# Greasy patch, acidic rim: designing a binder for a carrier protein

How do you hold a surface that is oily in the middle and negatively charged around the edge? A binder needs hydrophobic side chains for the first part and positive ones for the second, and it must also satisfy the polar groups in between. The target here is an NRPS peptidyl-carrier protein from Actinomycetes, perhaps a single domain of it. Such proteins carry growing peptides on a flexible arm attached to a conserved serine.

Every structure and outcome below is a model's prediction, and experiments might show something different.

Target sequence: MTDQSRADRTTVVAVVEEIWRDVLDVPSGYEDATFIELNGQSITAVLIVNRIEEELGVVVDIGELFEDPRLDQFIEHVARLSRESLADR

Starting binder, an 88-residue minibinder: MSEELRERLRERLEAATNDPEAVVEILEEVIEEIPEDSPLDRAIIKQARRAIERYAEAVESGEESEEELERKLRKLIAFIYDILEYLA

Predicted structure:
Amino acid sequence: MTDQSRADRTTVVAVVEEIWRDVLDVPSGYEDATFIELNGQSITAVLIVNRIEEELGVVVDIGELFEDPRLDQFIEHVARLSRESLADR
Amino acid sequence: MSEELRERLRERLEAATNDPEAVVEILEEVIEEIPEDSPLDRAIIKQARRAIERYAEAVESGEESEEELERKLRKLIAFIYDILEYLA
């Protein structure tokens, strides 16, 4: 069980970036594209947030993806949620 | 899902865009049509149910503006359309 150790920022960045790139089929050179610019939609949002919950134990509202974030903005959101979850323990 | 049911659900949804209770009822019906054959099927059901719960909580709280509630409703509508396409 690695819930608390998986909450650190380095782990969040690596896991979220891998999921985002895999689900959205991010092309080379599109590092700054937003969820919608990468053709994100409800099913891809489901895939992203469900895998994050499975791998990091962080429950993310799919509505956050529909706010059309860049990857870096989304990572900051997930990292904040991860810190808040750890603090409640 | 049959093409006939999909078309009827689309027609109902188009008629319901300003009726939050109808939108929620349609999403609940669409969820029941997902066959639960794959991990993705189950993830879609889970997240759709959570979206319904979040919308209901936002309405009951009385703390969100009409604009915020309308934005959440539009997201439920988009979810329905995307699930119908997924089931096509």
């Amino acid at each position: 069980m690695t819930d608390q150790s998986r909450a650190d920022r380095t782990t969040v960045v690596a896991v979220v970036e891998e999921i985002w790139r895999d689900v959205l089929d991010v092309p080379s050179g599109y590092e700054d594209a937003t969820f919608i610019e990468l053709n994100g939609q409800s099913i891809t949002a489901v895939l992203i947030v469900n895998r994050i919950e499975e791998e990091l134990g962080v429950v993310v509202d799919i509505g956050e993806l529909f706010e059309d974030p860049r990857l870096d903005q989304f990572i900051e959101h997930v990292a904040r949620l991860s810190r808040e979850s750890l603090a409640d323990r | 899902m049959s093409e006939e049911l999909r078309e009827r659900l689309r027609e109902r949804l188009e008629a319901a865009t300003n009726d939050p209770e109808a939108v929620v009822e349609i999403l609940e019906e669409v969820i029941e049509e997902i066959p639960e054959d794959s991990p993705l099927d189950r993830a879609i059901i889970k997240q759709a149910r959570r979206a319904i719960e979040r919308y209901a909580e936002a309405v009951e709280s009385g703390e969100e503006s009409e604009e915020e509630l309308e934005r959440k409703l539009r997201k439920l509508i988009a979810f329905i359309y995307d699930i119908l396409e997924y089931l096509a």

On the target, Ile43, Val46, Leu47, Val49, Ile62 and Phe66 form the oily part. Glu53, Asp61 and Glu67 supply negative charge, and Ser42 and Asn50 are polar. The binder meets them with its third and fourth helices. Each round below makes one or more mutations to the running best, the strongest design so far by prediction.

## Round 1: Lys46 to Arg

Does it matter which positive side chain sits at binder position 46, on helix 3?

Prediction: the change makes almost no difference, and the running best keeps Lys46. Lysine hydrogen-bonds to target Asn50 and forms a salt bridge with Glu53, while arginine touches both only lightly. Binder Lys75 also loses its packing on Phe66. The retained positive charge may be why so little changes overall.

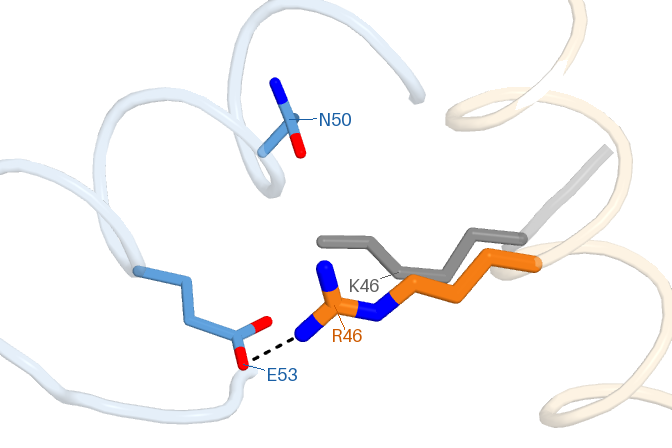
Lys46 to Arg on the binder, with the old side chain in gray, the new one in orange and target residues Asn50 and Glu53 in blue. Each close-up shows one of several predicted models, with close polar atoms joined by dashes; the discussion ignores those that don't recur across predictions.

## Round 2: Lys75 to His

What if the lysine at position 75, on helix 4, becomes a histidine?

Prediction: this mutation is predicted to improve binding, and His75 joins the running best. Lys75 packs on target Phe66 and pairs with Glu67. His75 gives up that salt bridge and packs on Gly63 and Phe66. A plausible reason is that an aromatic ring suits a neighbor like Phe66 better than a flexible charged chain does.

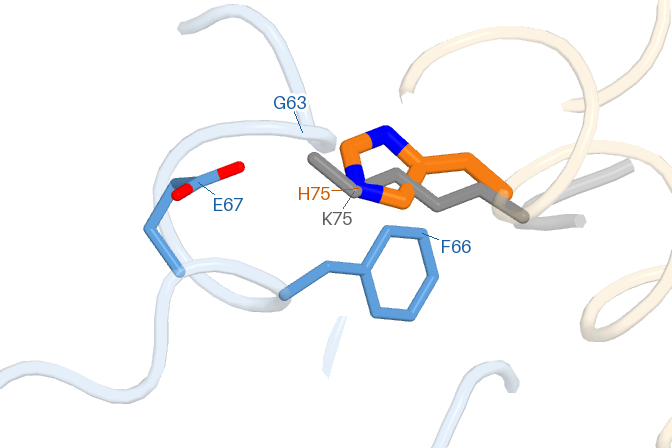
Lys75 to His on the binder, near target residues Gly63, Phe66 and Glu67.

## Round 3: Arg54 to Lys

Can lysine stand in for arginine at position 54, near the end of helix 3?

Prediction: binding stays about level, so Arg54 remains. Arginine packs on target Asp61 and forms a salt bridge with it; lysine keeps only the packing. Since both side chains are positive, the general attraction to Asp61 probably survives.

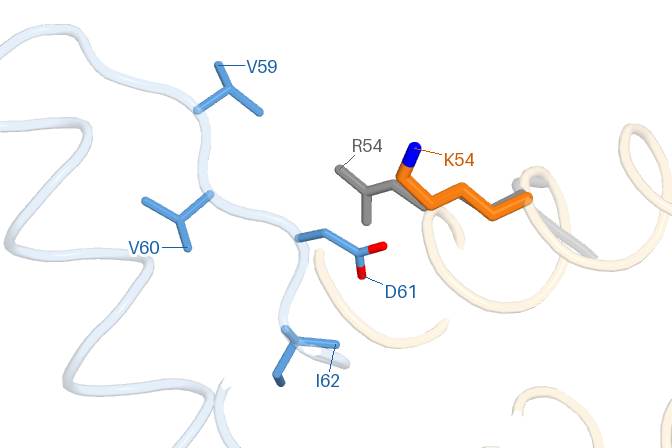
Arg54 to Lys on the binder, near target residues Val59 to Ile62.

## Round 4: Leu40 to Glu, Arg54 to Phe, Arg71 to Lys, Asp82 to Pro

How does the interface respond to four mutations at once, two on helix 3 and two on helix 4?

Prediction: the set is strongly disfavored by the calculation, and none of it is kept. In the running best, Leu40 packs on target Ile43 and Leu47, Arg54 and Arg71 pair with Asp61 and Glu67, and Asp82 hydrogen-bonds to Ser42. The model cannot place the variant reliably, so its new contacts are unknown. Proline tends to disrupt helices and may contribute, but the set cannot assign blame.

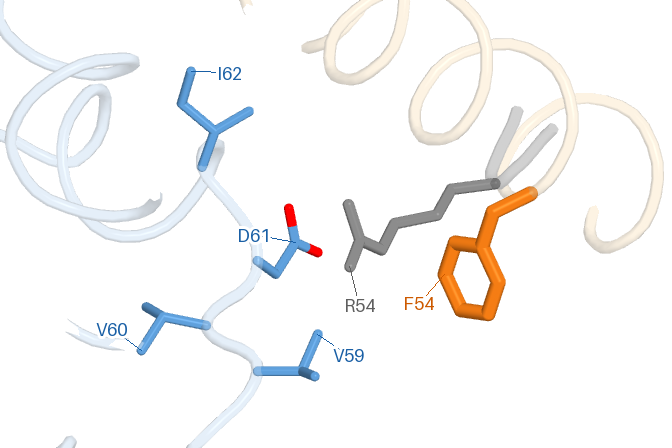
Arg54 to Phe, with the variant laid onto the earlier design's pose near target residues Val59 to Ile62.

## Round 5: Arg50 to Asn

Is a neutral, shorter side chain acceptable at position 50, midway along the contacting stretch of helix 3?

Prediction: this single mutation is predicted to impair binding severely, and Arg50 stays. Arg50 forms a salt bridge with target Glu53. Asparagine has no charge with which to replace it, which probably matters here. No dependable pose emerges for the variant.

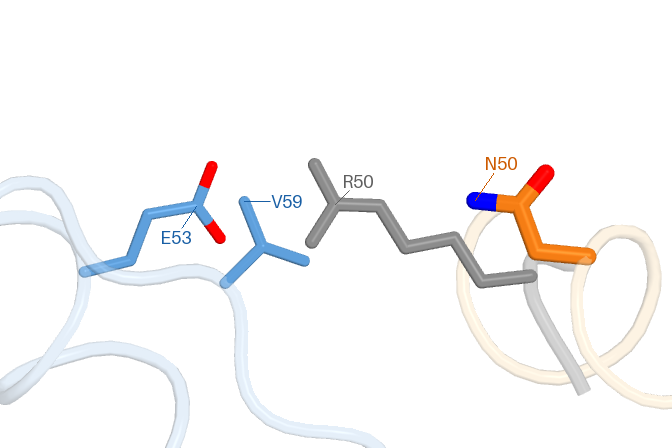
Arg50 to Asn, with the variant laid onto the earlier design's pose near target residues Glu53 and Val59.

## Round 6: Glu33 to Leu, Gln47 to Asn, Arg54 to Asn, Glu64 to Asp

What do two asparagines on helix 3 do, alongside mutations at positions 33 and 64?

Prediction: the result is roughly a tie, and the running best is unchanged. Gln47 packs on target Val46 and Val49; Asn47 packs on Val46 and Ile62 instead. Asn54 replaces a salt bridge to Asp61 with a hydrogen bond. Positions 33 and 64 have no lasting target contact either way. Lys46 gains a salt bridge with Glu53, while His75 leaves Gly63. Perhaps these small trades cancel out.

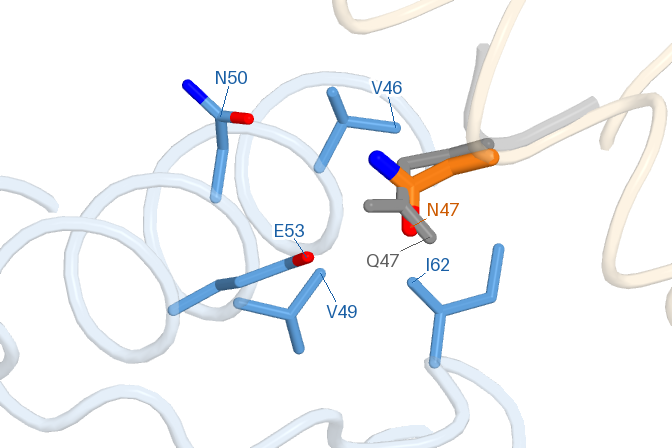
Gln47 to Asn on the binder, near target residues Val46, Val49, Asn50, Glu53 and Ile62.

## Round 7: Ala43 to Lys, Arg50 to Thr, Phe79 to Tyr, Asp82 to His

Can the interface take new chemistry at four contacting positions together?

Prediction: the combination is predicted to cost a great deal of binding, and it is dropped. Before the change, Ala43 packs on target Asn50, Arg50 pairs with Glu53, Phe79 packs on Ser42, Val46 and Ile62, and Asp82 hydrogen-bonds to Ser42. The variant's placement is too uncertain to read. Threonine, being neutral, cannot keep the Glu53 salt bridge, but the other three mutations may matter as well.

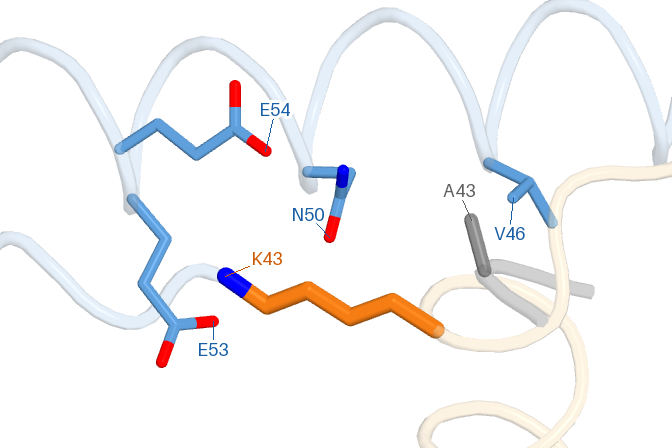
Ala43 to Lys, with the variant laid onto the earlier design's pose near target residues Val46, Asn50, Glu53 and Glu54.

## Round 8: Ile44 to Phe

Would a larger hydrophobic side chain serve better at position 44, on helix 3?

Prediction: phenylalanine is heavily disfavored by the calculation, so Ile44 stays. Ile44 packs on target Ile43, and Phe44 adds Val46. Lys46 exchanges its hydrogen bond to Asn50 for a salt bridge with Glu53, Gln47 gains Ile62, and His75 loses Gly63. This tally does not account for so large a drop; the extra bulk may carry a cost that contacts do not show.

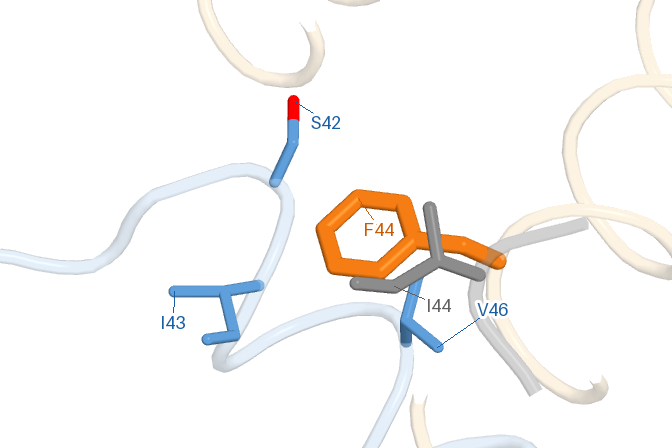
Ile44 to Phe on the binder, near target residues Ser42, Ile43 and Val46.

## Round 9: Arg50 to Gly, Arg54 to Leu, Asp82 to Glu, Ile83 to Leu

What happens when two arginines go and two helix 4 residues change with them?

Prediction: binding is expected to fall sharply, and the running best stands. Gly50 makes no lasting contact, Leu54 packs on target Asp61 without a salt bridge, and Leu83 loses a slight touch on Ile43. Glu82 keeps one hydrogen bond, to the Ser42 backbone, and packs on Ser42 and Phe66. Ala43, Ile44 and His75 lose their packing, though Lys46, Arg71 and His75 gain polar contacts with Glu53, Glu64 and Asp61. Lost positive charge near the acids is one likely factor among several.

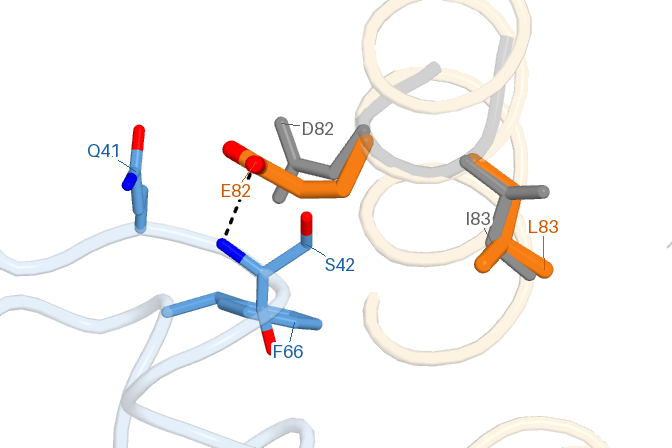
Asp82 to Glu and Ile83 to Leu, with the old binder laid onto the new pose near target residues Gln41, Ser42 and Phe66.

## Round 10: Ala43 to Met, Arg54 to Ala, Phe79 to Leu, Asp82 to Leu

Does a more hydrophobic set of side chains suit this surface?

Prediction: no; a large loss is predicted, and nothing carries over. Met43 still packs on target Asn50, but Ala54 makes no steady contact. Leu79 reaches Ile62 and Phe66 while giving up Ser42 and Val46. Leu82 packs on Ser42 but cannot hydrogen-bond through its side chain, a likely part of the cost. Small shifts at Leu40, Gln47 and Ala78 accompany these.

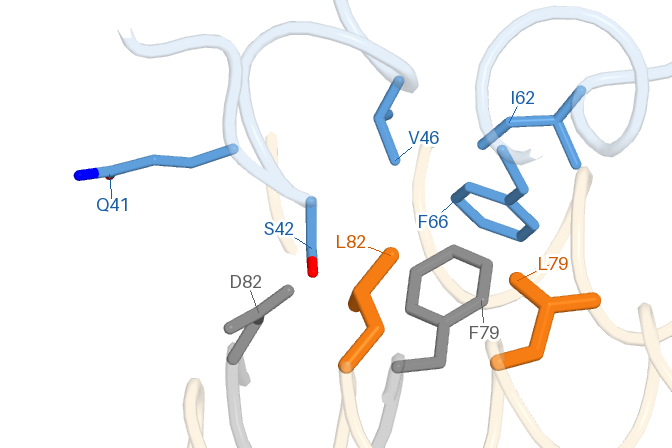
Asp82 to Leu and Phe79 to Leu on the binder, near target residues Gln41, Ser42, Val46, Ile62 and Phe66.

## Round 11: Asp82 to Glu

With the charge unchanged, does one extra carbon matter at position 82?

Prediction: it matters greatly, with much weaker binding predicted, and Asp82 stays. Aspartate hydrogen-bonds to both the backbone and the side chain of target Ser42. Glutamate bonds to the backbones of Ser42 and Ile43 and packs on Gln41 and Ser42. Lys46 and Arg71 even gain contacts with Glu53 and Glu67. Side-chain length seems to be the issue, although the contacts alone do not explain the size of the drop.

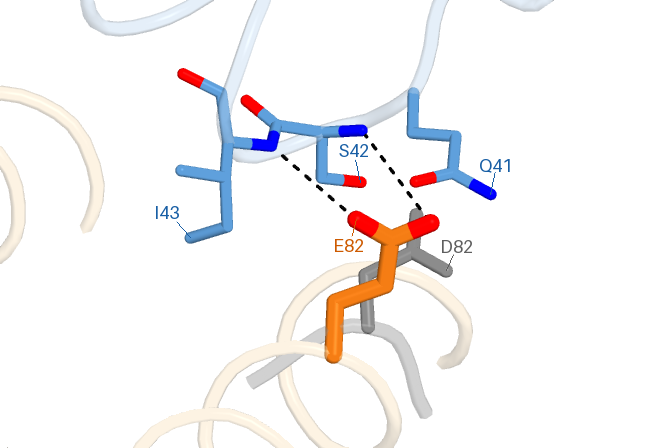
Asp82 to Glu on the binder, near target residues Gln41, Ser42 and Ile43.

## Round 12: Tyr86 to Phe

How much does the hydroxyl of Tyr86, near the end of helix 4, contribute?

Prediction: very little, since the two versions come out nearly even and Tyr86 is kept. Both side chains pack on target Ile43. The shared aromatic ring probably does most of the work.

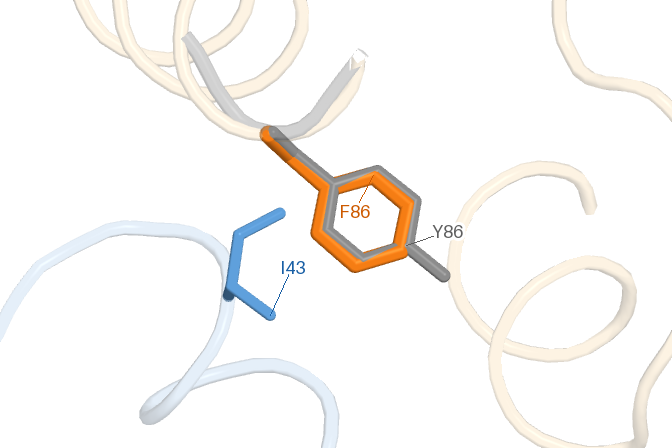
Tyr86 to Phe on the binder, near target residue Ile43.

## Round 13: Leu40 to His, Ile44 to Val, Lys46 to Ile, His75 to Ala

Can four contacting side chains change character together?

Prediction: the set is predicted to impair binding badly, and it is not adopted. The running best has Leu40 on target Ile43 and Leu47, Ile44 on Ile43, Lys46 hydrogen-bonded to Asn50, and His75 on Gly63 and Phe66. The variant's pose is not trustworthy. Alanine removes the ring at position 75, which may hurt, but the effects cannot be separated.

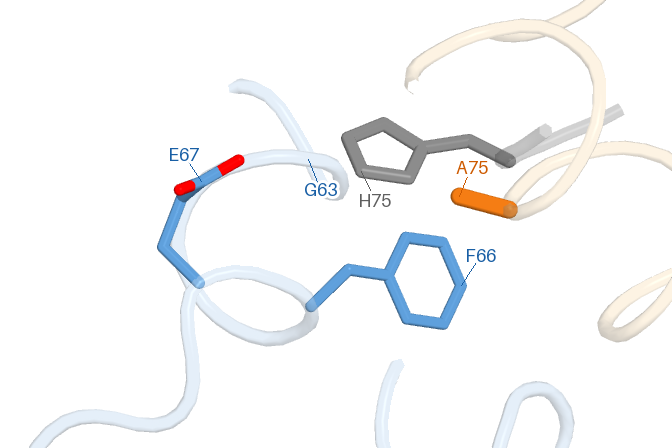
His75 to Ala, with the variant laid onto the earlier design's pose near target residues Gly63, Phe66 and Glu67.

## Round 14: Ile34 to Val, Gln47 to Ile, Arg54 to Asn, Ala78 to Thr

What does isoleucine do at position 47 when three other mutations come with it?

Prediction: the set performs about as well as the running best, which does not change. Gln47 packs on target Val46 and Val49, and Ile47 adds Asn50 and Ile62. Asn54 only grazes Asp61, Thr78 makes slight contacts, and position 34 has none that last. Arg50 gains packing on Val59, and Arg71 on Glu67. Weaker contact with Asp61 may offset the added packing.

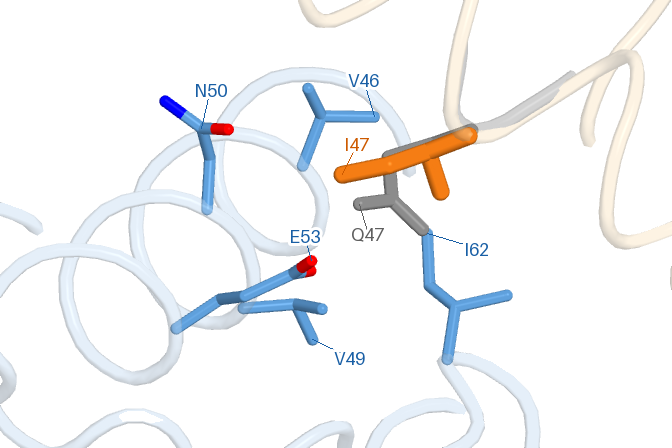
Gln47 to Ile on the binder, near target residues Val46, Val49, Asn50, Glu53 and Ile62.

## Round 15: Arg50 to Ile, Arg54 to Val, His75 to Glu, Asp82 to Thr

What if two positive charges leave and a negative one arrives?

Prediction: binding is predicted to be far weaker, and the set is rejected. The whole pose shifts. Ile50 packs on target Glu53 and Val59, Val54 makes only slight contact with Val59, and Thr82 packs on Ser42 without hydrogen bonds. Glu75 hydrogen-bonds to the Ile62 backbone but lies near Asp61, where like charges should repel. Lys46 pairs with Glu53 and Glu54, yet Arg71 loses Glu67.

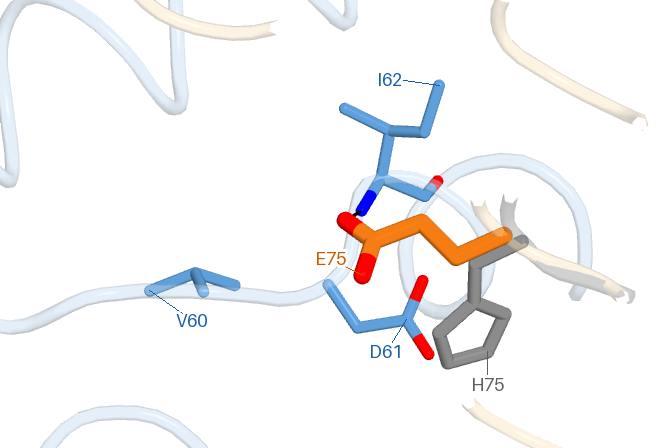
His75 to Glu, with the old binder laid onto the new pose near target residues Val60, Asp61 and Ile62.

## Round 16: Gln47 to Asn, Phe79 to His, Asp82 to Glu, Ile83 to Val

How does a set that includes Asp82 to Glu fare with three other mutations?

Prediction: it is strongly disfavored, and the running best remains. No reliable pose is available to compare with the old contacts: Gln47 on target Val46 and Val49, Phe79 on Ser42, Val46 and Ile62, and Asp82 on Ser42. Asp82 to Glu is predicted to be harmful alone, so it may account for much of this, but histidine at 79 is untested by itself.

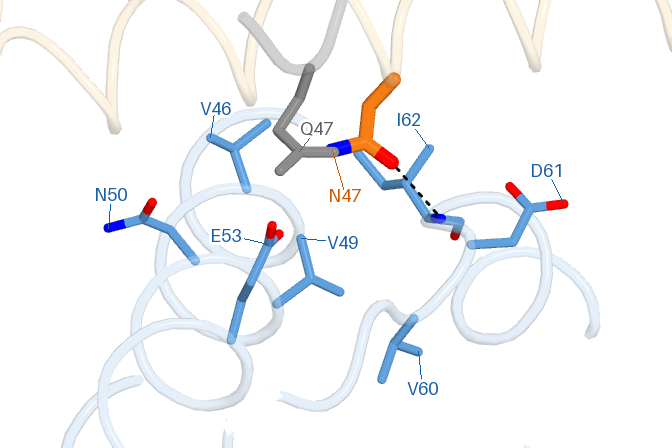
Gln47 to Asn on the binder, near target residues Val46, Val49, Asn50, Glu53 and Val60 to Ile62.

## Round 17: Lys46 to Arg, Gln47 to Ile, Arg54 to Lys, Tyr55 to Phe

What happens when Arg46 and Ile47 appear together, with Lys54 and Phe55?

Prediction: the set is favored by the calculation, and all four mutations enter the running best. Arg46 hydrogen-bonds to target Asn50 and adds a salt bridge with Glu53. Ile47 packs on Val46, Val49, Asn50 and Ile62. Lys54 only skims Asp61, and position 55 has no steady contact. Arg50 gains Val59 and Phe79 gains Phe66, while His75 loses Gly63. More hydrophobic packing at 47 is a reasonable explanation, though no single mutation can claim the gain.

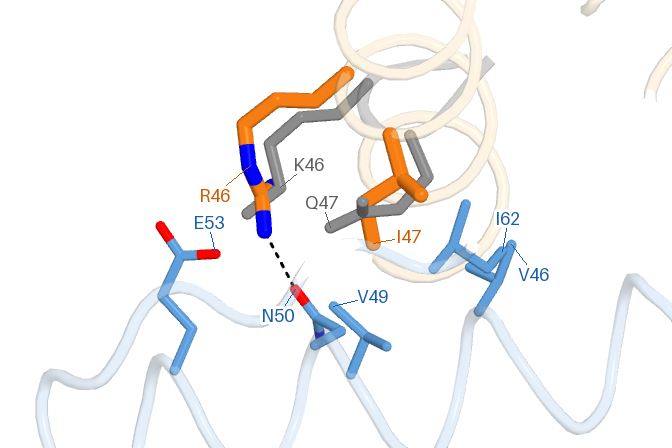
Gln47 to Ile and Lys46 to Arg on the binder, near target residues Val46, Val49, Asn50, Glu53 and Ile62.

## Round 18: Met1 to Pro, Ile34 to Val, Arg46 to Lys, Lys54 to Asn

Does the new running best depend on arginine at 46 or lysine at 54?

Prediction: apparently not by much, as the set lands close to level and is not carried forward. Lys46 keeps both the hydrogen bond to target Asn50 and the salt bridge with Glu53. Asn54 touches Asp61 as lightly as Lys54 does, and positions 1 and 34 lack steady contacts. Ile44 loses Val46. Similar polar contacts at 46 probably help explain the tie.

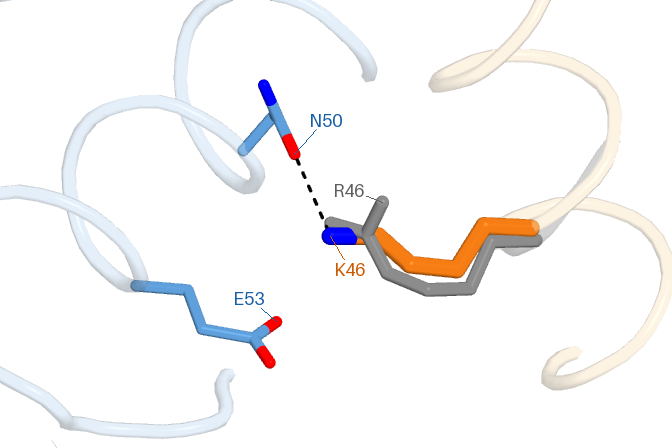
Arg46 to Lys on the binder, near target residues Asn50 and Glu53.

## Round 19: Ile44 to Phe, Arg46 to Lys, Ile47 to Gln, Glu68 to Asp

What does phenylalanine at 44 do in this newer background, with three companions?

Prediction: binding is again predicted to be much worse, and the running best holds. Phe44 packs on target Ser42, Ile43 and Val46. Lys46 keeps Glu53 but loses Asn50, and Gln47 loses Asn50 and Ile62. Position 68 has no steady contact. The large side chain at 44 may again be poorly accommodated, in line with its effect alone.

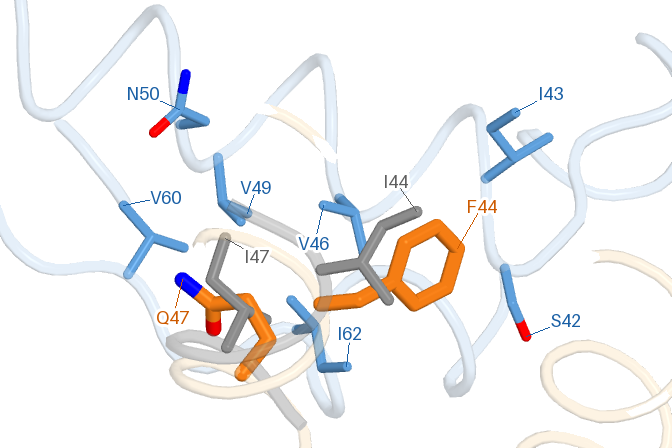
Ile47 to Gln and Ile44 to Phe on the binder, near target residues Ser42, Ile43, Val46, Val49, Asn50, Val60 and Ile62.

## The best design

The overall best is the design from round 17, which carries Arg46, Ile47, Lys54, Phe55 and His75. It is predicted to bind far better than the start, and its interface is modelled with confidence.

Final binder sequence: MSEELRERLRERLEAATNDPEAVVEILEEVIEEIPEDSPLDRAIIRIARRAIEKFAEAVESGEESEEELERKLRHLIAFIYDILEYLA

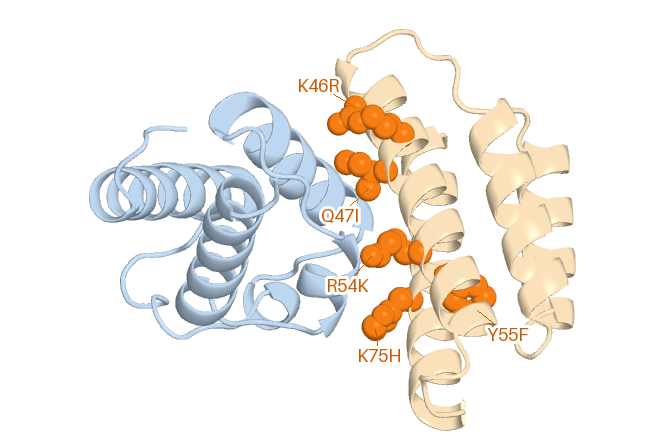
The whole final complex, with the target in pale blue, the binder in pale orange and the side chains that differ from the start as orange spheres.

## What this target wants from a binder

The predictions favor a precise match to Ser42. Asp82 supplies it, and even glutamate is costly there. They also favor arginine at 50, facing Glu53: asparagine alone is strongly disfavored, and threonine, glycine and isoleucine appear only in failing sets.

At 46, a positive side chain suits Asn50 and Glu53, with lysine and arginine nearly interchangeable. Position 54 is more forgiving: lysine matches arginine, and asparagine appears in sets that hold level.

For the oily patch, keep isoleucine at 44 and avoid phenylalanine. Isoleucine at 47 makes broad contacts and belongs to a favored set, but its own share is unproven. Histidine beats lysine at 75, beside Phe66. Either tyrosine or phenylalanine serves at 86, against Ile43.

Leu40, Ala43, Arg71 and Phe79 are best left alone for now. Their replacements appear only in failing sets, so the evidence is suggestive rather than clean. Above all, the predictions advise against removing positive charge near Glu53, adding negative charge near Asp61, or assuming that more contacts mean better binding.